# Reading a Binding Site: Antibody Swaps Against a DUF4248 Domain-Containing Protein from Aquimarina

Target, the DUF4248 domain-containing protein (possibly one domain of a longer chain): MSGTIGKTNKRYKAVSKTVLHQAYQCSPYTFRQWIKKINRKLGSYSGGLYTPKQVKIIIDHLGEPPLLEDVIYQSKY

Starting antibody, heavy-chain and light-chain variable domains: VH: DVKLQESGGGLVQPGGSLKLSCAASGFILDDDQYSWVRQTPEKRLEWVAYIDTGDGSTYYPDTVKGRFTISRDNAKNTLYLQMNSLKEDTAMYYCARKTFLGRYGLIMDVWGAGTTVTVSS VL: DIQMTQSPSSLSASLGGKVTITCKASQDIYKRVAWYQHKPGKGPRLLIHYASRLQPGIPSRFSGSGSGRDYSFSISNLEPEDIATYYCLQYYDPETFGGGTKLEIK

Predicted complex (target, then binder):
């Protein structure tokens, strides 16, 4: 039985802007335009990565990216 | 009621200039994206100008780059298309607002009824 | 530029019937396809975006599907008000439109 896909306790990775816009299948310029309304909520981008909390904020705003596996941990063990 | 209304079309000679207006009502031109799109006599649709009113950036296809300028006037809640050095530019000109739909992208959902530009000797 | 090849260029159908229009992109466009209805004297009307998502207020007899490069749009239970020209638009990159399909009701 496949189980509980669709309502998961997902653990987001810390990922770069590049990983995120690629997961959304859009250009870096397009991604920047998509998130500009939430820039105050996101806070600072430090160390070249968004934190898992910031990734969650982005996903709550945009919806889940088509390549979700690039931004989550999927443990099988 | 959100609306866009174009005006300023007309007959113009080759090499001439014309400025189109697009008045917005029911919403304020702010932090959004807008385009001018034209329908040629062959019934093809093509975009000819784009503006992000949040940061003021603009884009144009090569066919009109350097000849067309999109701009806005916040006080009048109006977009403009300045068209210079007119040549094969006869068309119906529409303005359109892009709406942000998250991961689904930016989509032109509000259009005006258009204004006609005819370039002839 | 991404080319959108729309077929057919015109078609004729009976009231209550069903028609299907297709667009093929020259590359993957990741479902960033919209379908517009255009009537003389009016601006284009957005019907569907993201290949299959119906705009609010658009009847469910309009539908869209597809992925990758291949997309289709259908109207079922044709009504007289559906007489129009229909266009696909890709919006993955600078927008390009399909050539349009003129629909007549016989």
């Amino acid at each position: 039985m496949s189980g509980t896909i669709g309502k998961t306790n997902k653990r987001y990775k810390a990922v770069s802007k590049t990983v995120l816009h690629q997961a959304y299948q859009c250009s870096p310029y397009t991604f920047r335009q998509w998130i500009k309304k939430i820039n105050r909520k996101l806070g600072s981008y430090s160390g070249g990565l968004y934190t898992p909390k910031q990734v969650k904020i982005i996903i709550d705003h945009l919806g889940e990216p088509p390549l979700l596996e690039d931004v989550i941990y999927q443990s099988k063990y | 009621d959100v609306k866009l209304q174009e005006s300023g079309g007309g007959l113009v000679q080759p090499g001439g200039s014309l400025k189109l207006s697009c008045a917005a009502s029911g919403f304020i031109l702010d932090d959004d994206q807008y385009s001018w799109v034209r329908q040629t006599p062959e019934k093809r649709l093509e975009w000819v100008a784009y503006i992000d009113t949040g940061d003021g950036s603009t884009y144009y296809p090569d066919t009109v780059k350097g000849r067309f300028t999109i701009s806005r006037d916040n006080a009048k809640n109006t977009l403009y298309l300045q068209m210079n050095s007119l040549k094969e530019d006869t068309a119906m000109y529409y303005c359109a607002r892009k709406t942000f739909l998250g991961r689904y992208g930016l989509i032109m959902d509000v259009w005006g009824a258009g204004t006609t530009v005819t370039v002839s000797s | 530029d991404i080319q959108m090849t729309q077929s057919p260029s015109s078609l004729s159908a009976s009231l209550g019937g069903k028609v299907t229009i297709t667009c093929k992109a020259s590359q993957d466009i990741y479902k960033r396809v919209a379908w517009y209805q255009h009537k003389p004297g009016k601006g284009p009307r957005l019907l569907i975006h993201y290949a299959s998502r119906l705009q609010p207020g658009i009847p469910s007899r309009f539908s869209g599907s597809g992925s990758g490069r291949d997309y289709s749009f259908s109207i079922s239970n044709l009504e007289p008000e559906d007489i129009a020209t229909y266009y696909c638009l890709q919006y993955y990159d600078p927008e390009t439109f399909g050539g349009g399909t003129k629909l007549e009701i016989k």

What does this target offer an antibody? The site combines helix residues Y24, Y29, T30, Q33, W34, K36, H61 and L62 with loop residues Q25, C26, S27, K37, E64, P65 and P66. So there are aromatic and greasy surfaces, polar groups, exposed backbone and two neighboring lysines. Antibody residues are numbered straight along each chain, not by an antibody scheme.

How do we know what a swap does? Only by computation: a structure prediction model builds each complex, and its score for the interface stands in for binding, so nothing here is measured. Each trial changes the best design so far, the incumbent.

## R to Y at light-chain position 32

The first incumbent is the starting antibody. Its light-chain R32, in CDR-L1, uses its side chain to hydrogen-bond the backbone of target Y24 and Q25. What happens if a neutral aromatic residue takes over?

Predicted affinity is essentially unchanged, and the incumbent stays. Y32 keeps the bond to the backbone of Y24, loses the one to Q25 and packs against target W34. Elsewhere, heavy-chain D32 gains a salt bridge with K37. Perhaps aromatic packing makes up for the lost polar contact.

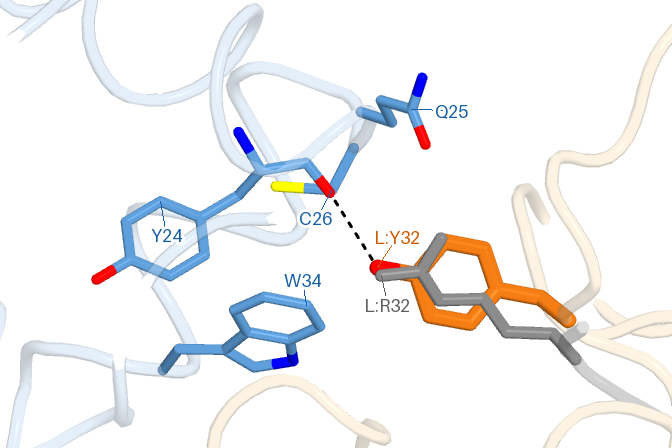
Light-chain R to Y at position 32, with the old side chain in gray, the new one in orange and target residues Y24, Q25, C26 and W34 in blue. Dashes in these pictures mark polar contacts in a single prediction; only those that persist from model to model count as bonds in the text.

## S to V at heavy-chain 57, R to L at heavy-chain 103, Y to T at light-chain 92

Here three loops change at once. Heavy-chain S57, in CDR-H2, has no lasting contact with the target. Heavy-chain R103, in CDR-H3, packs on Y24, hydrogen-bonds the backbone of E64 with its side chain, and pairs backbone to backbone with L62. Light-chain Y92, in CDR-L3, only grazes Q25. Can the interface do without the arginine's charge and polarity?

The set is computed to be strongly unfavorable, so all three swaps are dropped. The model finds no placement it trusts, which leaves no new contacts to read. Leucine cannot make the arginine's side-chain hydrogen bond, a plausible part of the loss, but the trial cannot separate the three swaps.

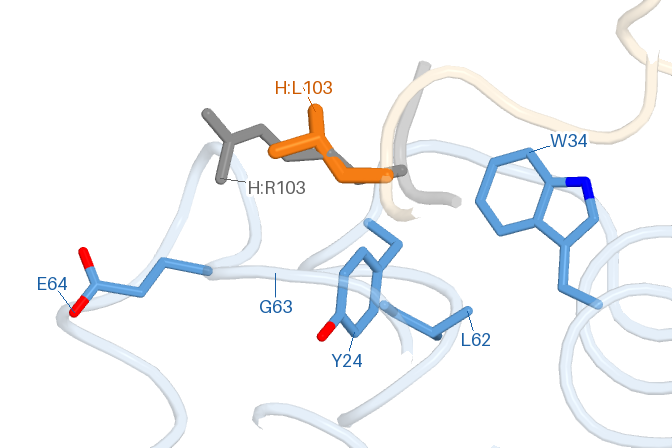
Heavy-chain R to L at position 103, shown with target residues Y24, W34, L62, G63 and E64.

## Y to E at light-chain position 30

Light-chain Y30, in CDR-L1, packs its ring on target Q25. Would a negatively charged side chain serve as well there?

Predicted affinity decreases sharply, and the tyrosine stays. With glutamate, the predicted complex is too uncertain to assign contacts. This is a single swap, so the loss belongs to this position. The likely reason is that glutamate replaces a broad aromatic surface with a charge.

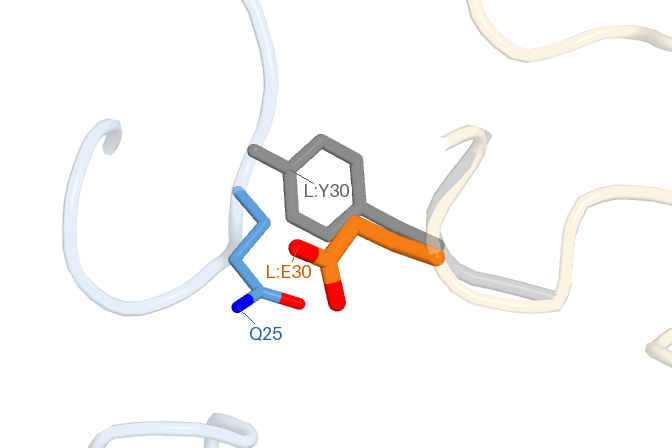
Light-chain Y to E at position 30, laid onto the earlier design's pose beside target residue Q25.

## D to S at heavy-chain 52, F to L at heavy-chain 100, R to H at light-chain 32

Heavy-chain D52, in CDR-H2, forms a salt bridge with K36. Heavy-chain F100, in CDR-H3, packs on W34, H61 and L62. Light-chain R32 still holds the backbone of Y24 and Q25. What if the acid becomes a small polar residue, the ring a branched aliphatic, and the arginine a histidine?

Together the swaps are computed to be favorable, and S52, L100 and H32 all enter the new incumbent. S52 hydrogen-bonds K36 and packs on it, while L100 covers the same three residues as the phenylalanine did. H32 makes only light contact with Y24, Q25, C26 and W34. Nearby, heavy-chain T53 now packs on K37, and heavy-chain Y59 packs on and hydrogen-bonds target Q33. Serine's polarity may be enough to hold the lysine, but the gain cannot be assigned to any one swap.

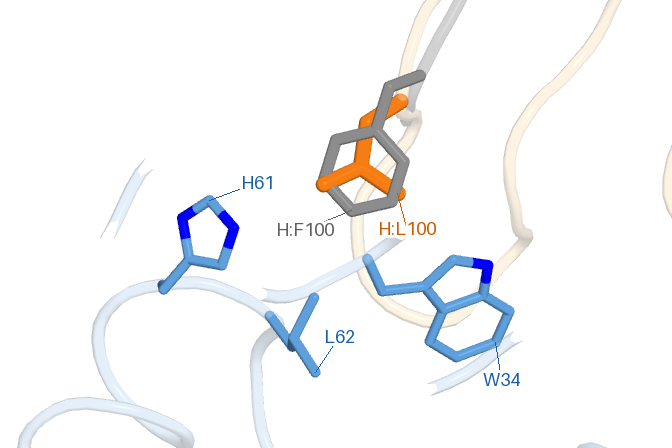
Heavy-chain F to L at position 100, shown with target residues W34, H61 and L62.

## Q to L at heavy-chain position 33

Two residues share a number here: heavy-chain Q33, in CDR-H1, uses its side chain to hydrogen-bond the backbone of target Q33. Could a greasy leucine replace it?

The swap is computed to be highly unfavorable, and the incumbent keeps its glutamine. No dependable arrangement emerges for the leucine variant. Leucine cannot form the side-chain hydrogen bond, which probably matters.

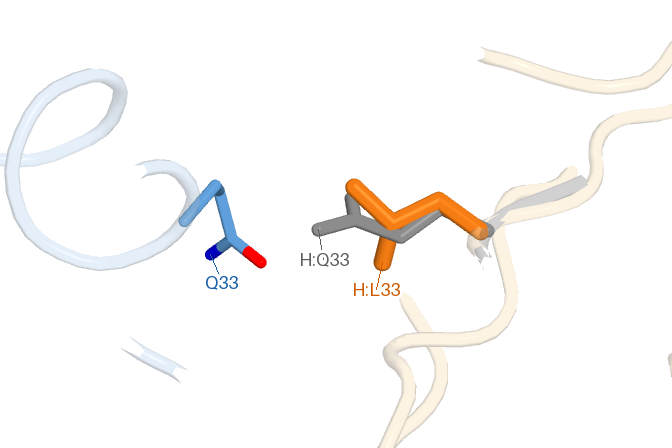
Heavy-chain Q to L at position 33, laid onto the earlier design's pose beside target residue Q33.

## L to Y at heavy-chain position 100

The incumbent's heavy-chain L100 packs on W34, H61 and L62. Might a larger aromatic residue with a hydroxyl cover them better?

It does not: predicted affinity falls steeply, and L100 remains. The model cannot settle how the tyrosine variant docks. Since phenylalanine was workable here in the starting design, an aromatic ring alone is not an obvious problem. Tyrosine's added polar hydroxyl may suit this largely nonpolar contact poorly.

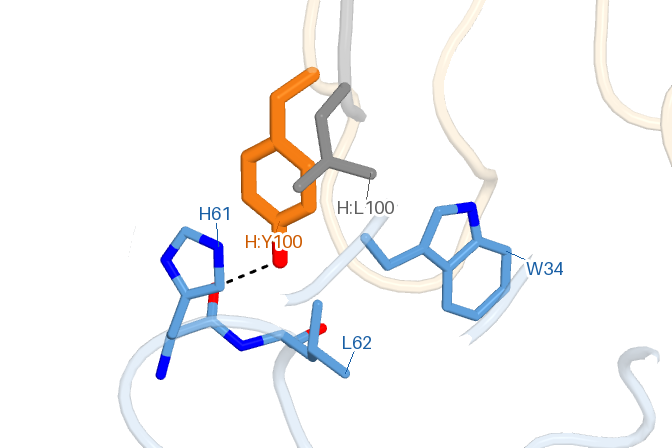
Heavy-chain L to Y at position 100, shown with target residues W34, H61 and L62.

## G to L at heavy-chain 105, L to I at heavy-chain 106, Y to R at light-chain 92

In CDR-H3, heavy-chain G105 lightly touches W34, while L106 packs on Q33 and W34. In CDR-L3, light-chain Y92 now packs on Q25, C26 and S27, and its backbone hydrogen-bonds S27 and T30. Is there room for more bulk at 105, a different branching at 106 and a positive charge at 92?

Predicted affinity drops by a large margin, and none of the swaps is kept. The binding arrangement becomes unreliable, so no replacement contacts can be described. Arginine does give up the tyrosine's aromatic surface, a possible contributor, but the three effects remain tangled.

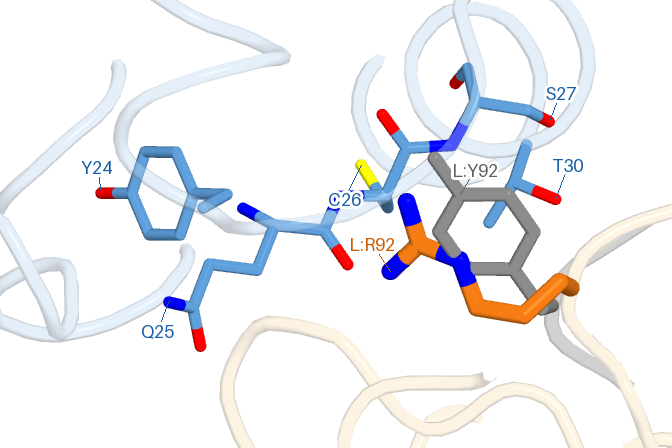
Light-chain Y to R at position 92, laid onto the earlier design's pose with target residues Y24, Q25, C26, S27 and T30.

## S to T at heavy-chain 52, S to G at heavy-chain 57, Y to F at light-chain 92

These look like gentle changes. Heavy-chain S52 hydrogen-bonds and packs on K36, heavy-chain S57 also hydrogen-bonds K36, and light-chain Y92 keeps the contacts just described. How much can a few atoms matter?

A great deal, by this prediction: the combination is computed to be far less favorable, and the incumbent is unchanged. T52 still packs on K36 but loses the hydrogen bond, and G57 has no lasting target contact. F92 retains every listed contact of the tyrosine. Weaker polar contact with K36 may contribute, though the contacts alone do not account for so large a fall.

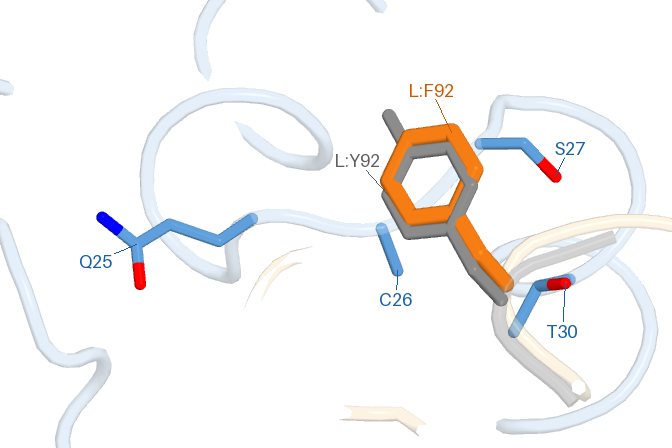
Light-chain Y to F at position 92, shown with target residues Q25, C26, S27 and T30.

## G to Y at heavy-chain position 105

Heavy-chain G105 has no side chain beyond hydrogen and only brushes W34. Could a tyrosine turn that light touch into real packing?

Predicted affinity decreases greatly, so glycine stays. The model offers no trustworthy pose for the variant. The simplest inference is size: a bulky ring may not fit where glycine does.

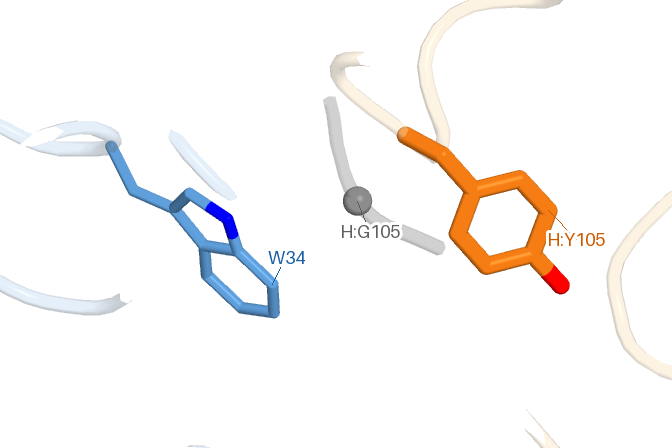
Heavy-chain G to Y at position 105, laid onto the earlier design's pose beside target residue W34.

## Q to F at heavy-chain position 33

Heavy-chain Q33 still hydrogen-bonds the backbone of target Q33. What if its replacement is nonpolar but aromatic?

This time the swap is computed to be favorable, and F33 joins the incumbent. The old hydrogen bond gives way to packing on K36. An aromatic ring can interact well with a lysine's long chain and positive charge. Leucine has no such ring, which may be why the two nonpolar choices part ways.

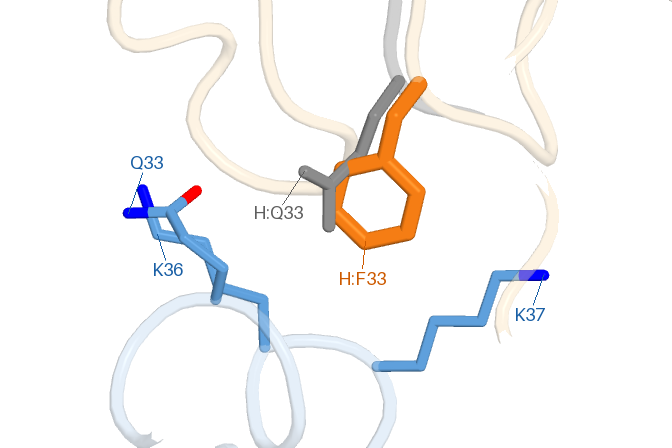
Heavy-chain Q to F at position 33, shown with target residues Q33, K36 and K37.

## Y to T at heavy-chain 50, Y to S at heavy-chain 59, Y to L at light-chain 30

Heavy-chain Y50 packs on and hydrogen-bonds target Q33. Heavy-chain Y59 packs on Y29 and hydrogen-bonds Q33, and light-chain Y30 packs on Q25. Can the interface spare three tyrosines?

The trio is computed to be very unfavorable, and all three tyrosines remain. No credible set of contacts comes out of the prediction. Every swap removes an aromatic ring, so lost packing is a reasonable suspect, but the share of each is unknown.

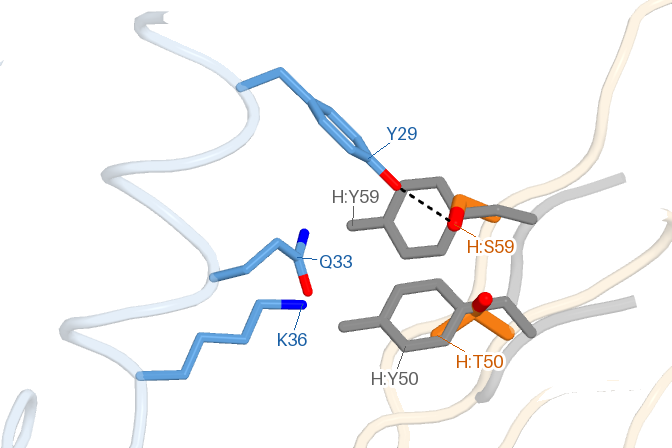
Heavy-chain Y to S at position 59 and Y to T at position 50, shown with target residues Y29, Q33 and K36.

## T to V at heavy-chain position 99

Heavy-chain T99 lies in CDR-H3 but has no steady contact with the target. Does exchanging its hydroxyl for a methyl group matter?

Predicted affinity holds level, and the swap is not carried forward. V99 has no steady target contact either, which probably explains the indifference.

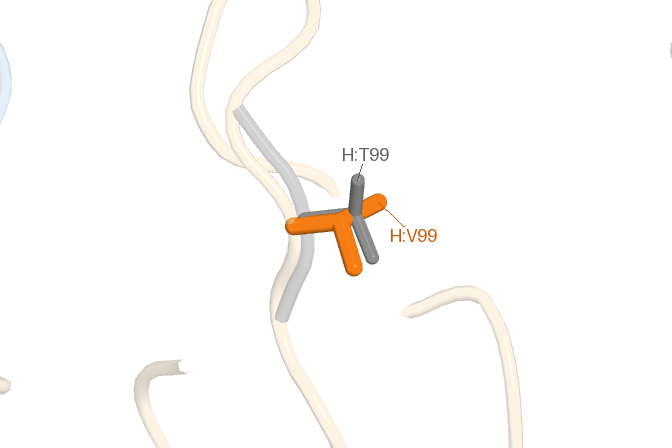
Heavy-chain T to V at position 99, with no target residue close enough to be drawn.

## Y to D at light-chain position 91

Light-chain Y91, in CDR-L3, just reaches T30. What does a smaller, negatively charged residue do there?

Predicted affinity increases, and D91 enters the incumbent. Its own contact is still only a light touch on T30. The visible gains are next door: light-chain H32 hydrogen-bonds the backbone of Q25 and packs on W34, and light-chain Y92 packs on Q25. These may support the improvement, but the contacts do not show why aspartate brings them about.

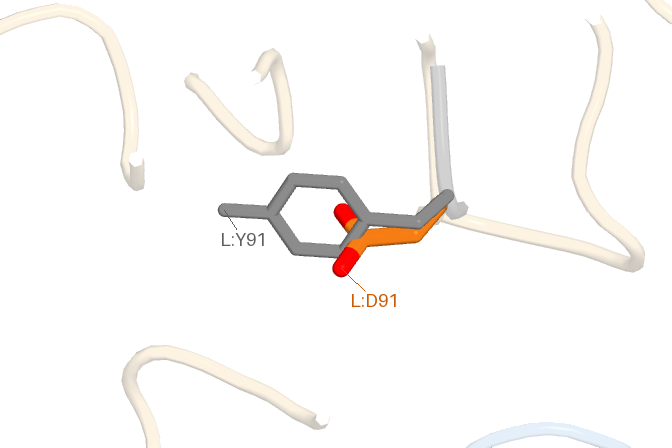
Light-chain Y to D at position 91, with no target residue close enough to be drawn.

## S to W at heavy-chain 57, Y to L at light-chain 92, D to Y at light-chain 93

Heavy-chain S57 hydrogen-bonds K36. Light-chain Y92 packs on Q25, C26 and S27, pairs backbone to backbone with S27, and offers further backbone hydrogen bonds to S27 and T30. Light-chain D93 hydrogen-bonds and packs on S27. Could larger or greasier side chains hold this region?

Predicted affinity plunges, and the swaps are rejected. W57 only skims K36, L92 slightly touches C26 and T30, and Y93 slightly touches Y29 and T30. Heavy-chain S52 stops packing on K36, and light-chain H32 loses its bond to the backbone of Q25. The lost polar contacts likely contribute, but no single swap can be blamed.

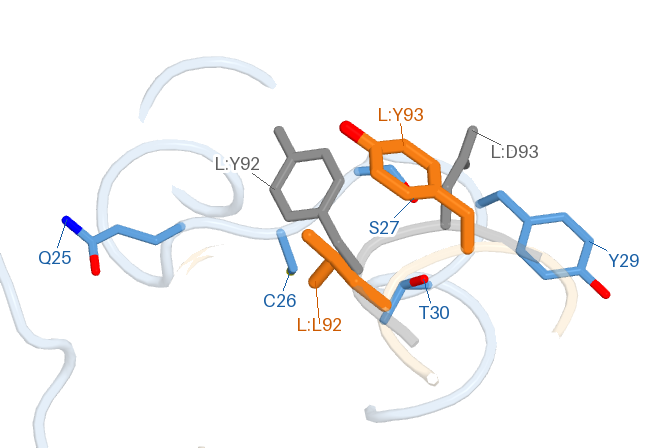
Light-chain Y to L at position 92 and D to Y at position 93, shown with target residues Q25, C26, S27, Y29 and T30.

## D to F at light-chain 91, Y to D at light-chain 92, D to K at light-chain 93

The incumbent's D91 grazes T30, Y92 packs on Q25, C26 and S27 while its backbone bonds S27 and T30, and D93 hydrogen-bonds and packs on S27. What if the aromatic and acidic roles are rearranged?

The rearrangement is computed to be severely unfavorable, and the incumbent stands. F91 still only grazes T30. D92 retains backbone hydrogen bonds to S27 and T30, and its side chain bonds the backbone of S27, but the tyrosine's packing is gone. K93 makes only faint contact with Y29 and T30. Light-chain H32 packs on C26 yet loses its bond to the backbone of Q25. Losing the ring at 92 and the acid at 93 may both hurt; the trial cannot divide the effect.

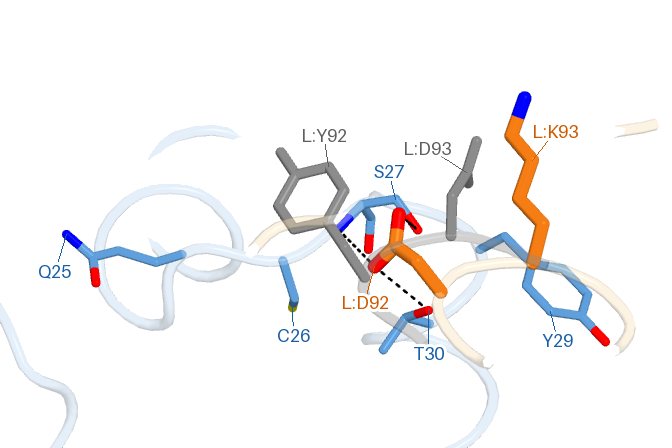
Light-chain Y to D at position 92 and D to K at position 93, shown with target residues Q25, C26, S27, Y29 and T30.

## The design that stands at the end

Which design is best overall? It is the starting antibody with heavy-chain F33, S52 and L100 and light-chain H32 and D91. Its predicted affinity is much higher than the start's, and its modelled interface is confident.

Final antibody, heavy-chain and light-chain variable domains: VH: DVKLQESGGGLVQPGGSLKLSCAASGFILDDDFYSWVRQTPEKRLEWVAYISTGDGSTYYPDTVKGRFTISRDNAKNTLYLQMNSLKEDTAMYYCARKTLLGRYGLIMDVWGAGTTVTVSS VL: DIQMTQSPSSLSASLGGKVTITCKASQDIYKHVAWYQHKPGKGPRLLIHYASRLQPGIPSRFSGSGSGRDYSFSISNLEPEDIATYYCLQDYDPETFGGGTKLEIK

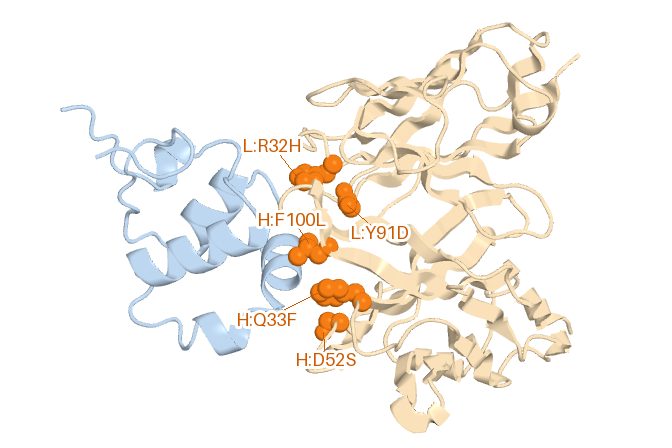
The whole final complex, with the target in pale blue, the binder in pale orange and the side chains that differ from the start as orange spheres.

## What this target wants from a binder

What do the predictions favor? Near K36 and K37, they favor an aromatic ring at heavy-chain 33, where phenylalanine does well and leucine does badly. Small polar serines at heavy-chain 52 and 57 also touch K36 in the final model, alongside a salt bridge from D55, while D32 pairs with K37. The serines' individual worth is untested, since they changed only in company.

Against W34 and H61, heavy-chain 100 favors a nonpolar side chain: leucine is the best choice seen, and tyrosine is one to avoid. Heavy-chain 105 favors glycine, with tyrosine clearly disfavored and leucine failing only as part of a group. Keeping R103, which reaches Y24, P66 and the backbone of L62 and E64, looks prudent but is not proven.

Around Q25 to T30, light-chain 30 favors tyrosine over glutamate. Light-chain Y92 and D93 supply packing and hydrogen bonds around S27, and every group of swaps that altered them fared much worse, though neither was tested alone. Light-chain 91 favors aspartate over tyrosine for reasons the contacts leave open. Light-chain 32 is more tolerant, with arginine and tyrosine computed as equals and histidine working in the final design. Heavy-chain Y50 and Y59, which meet Q33 and Y29, are best kept until tested singly.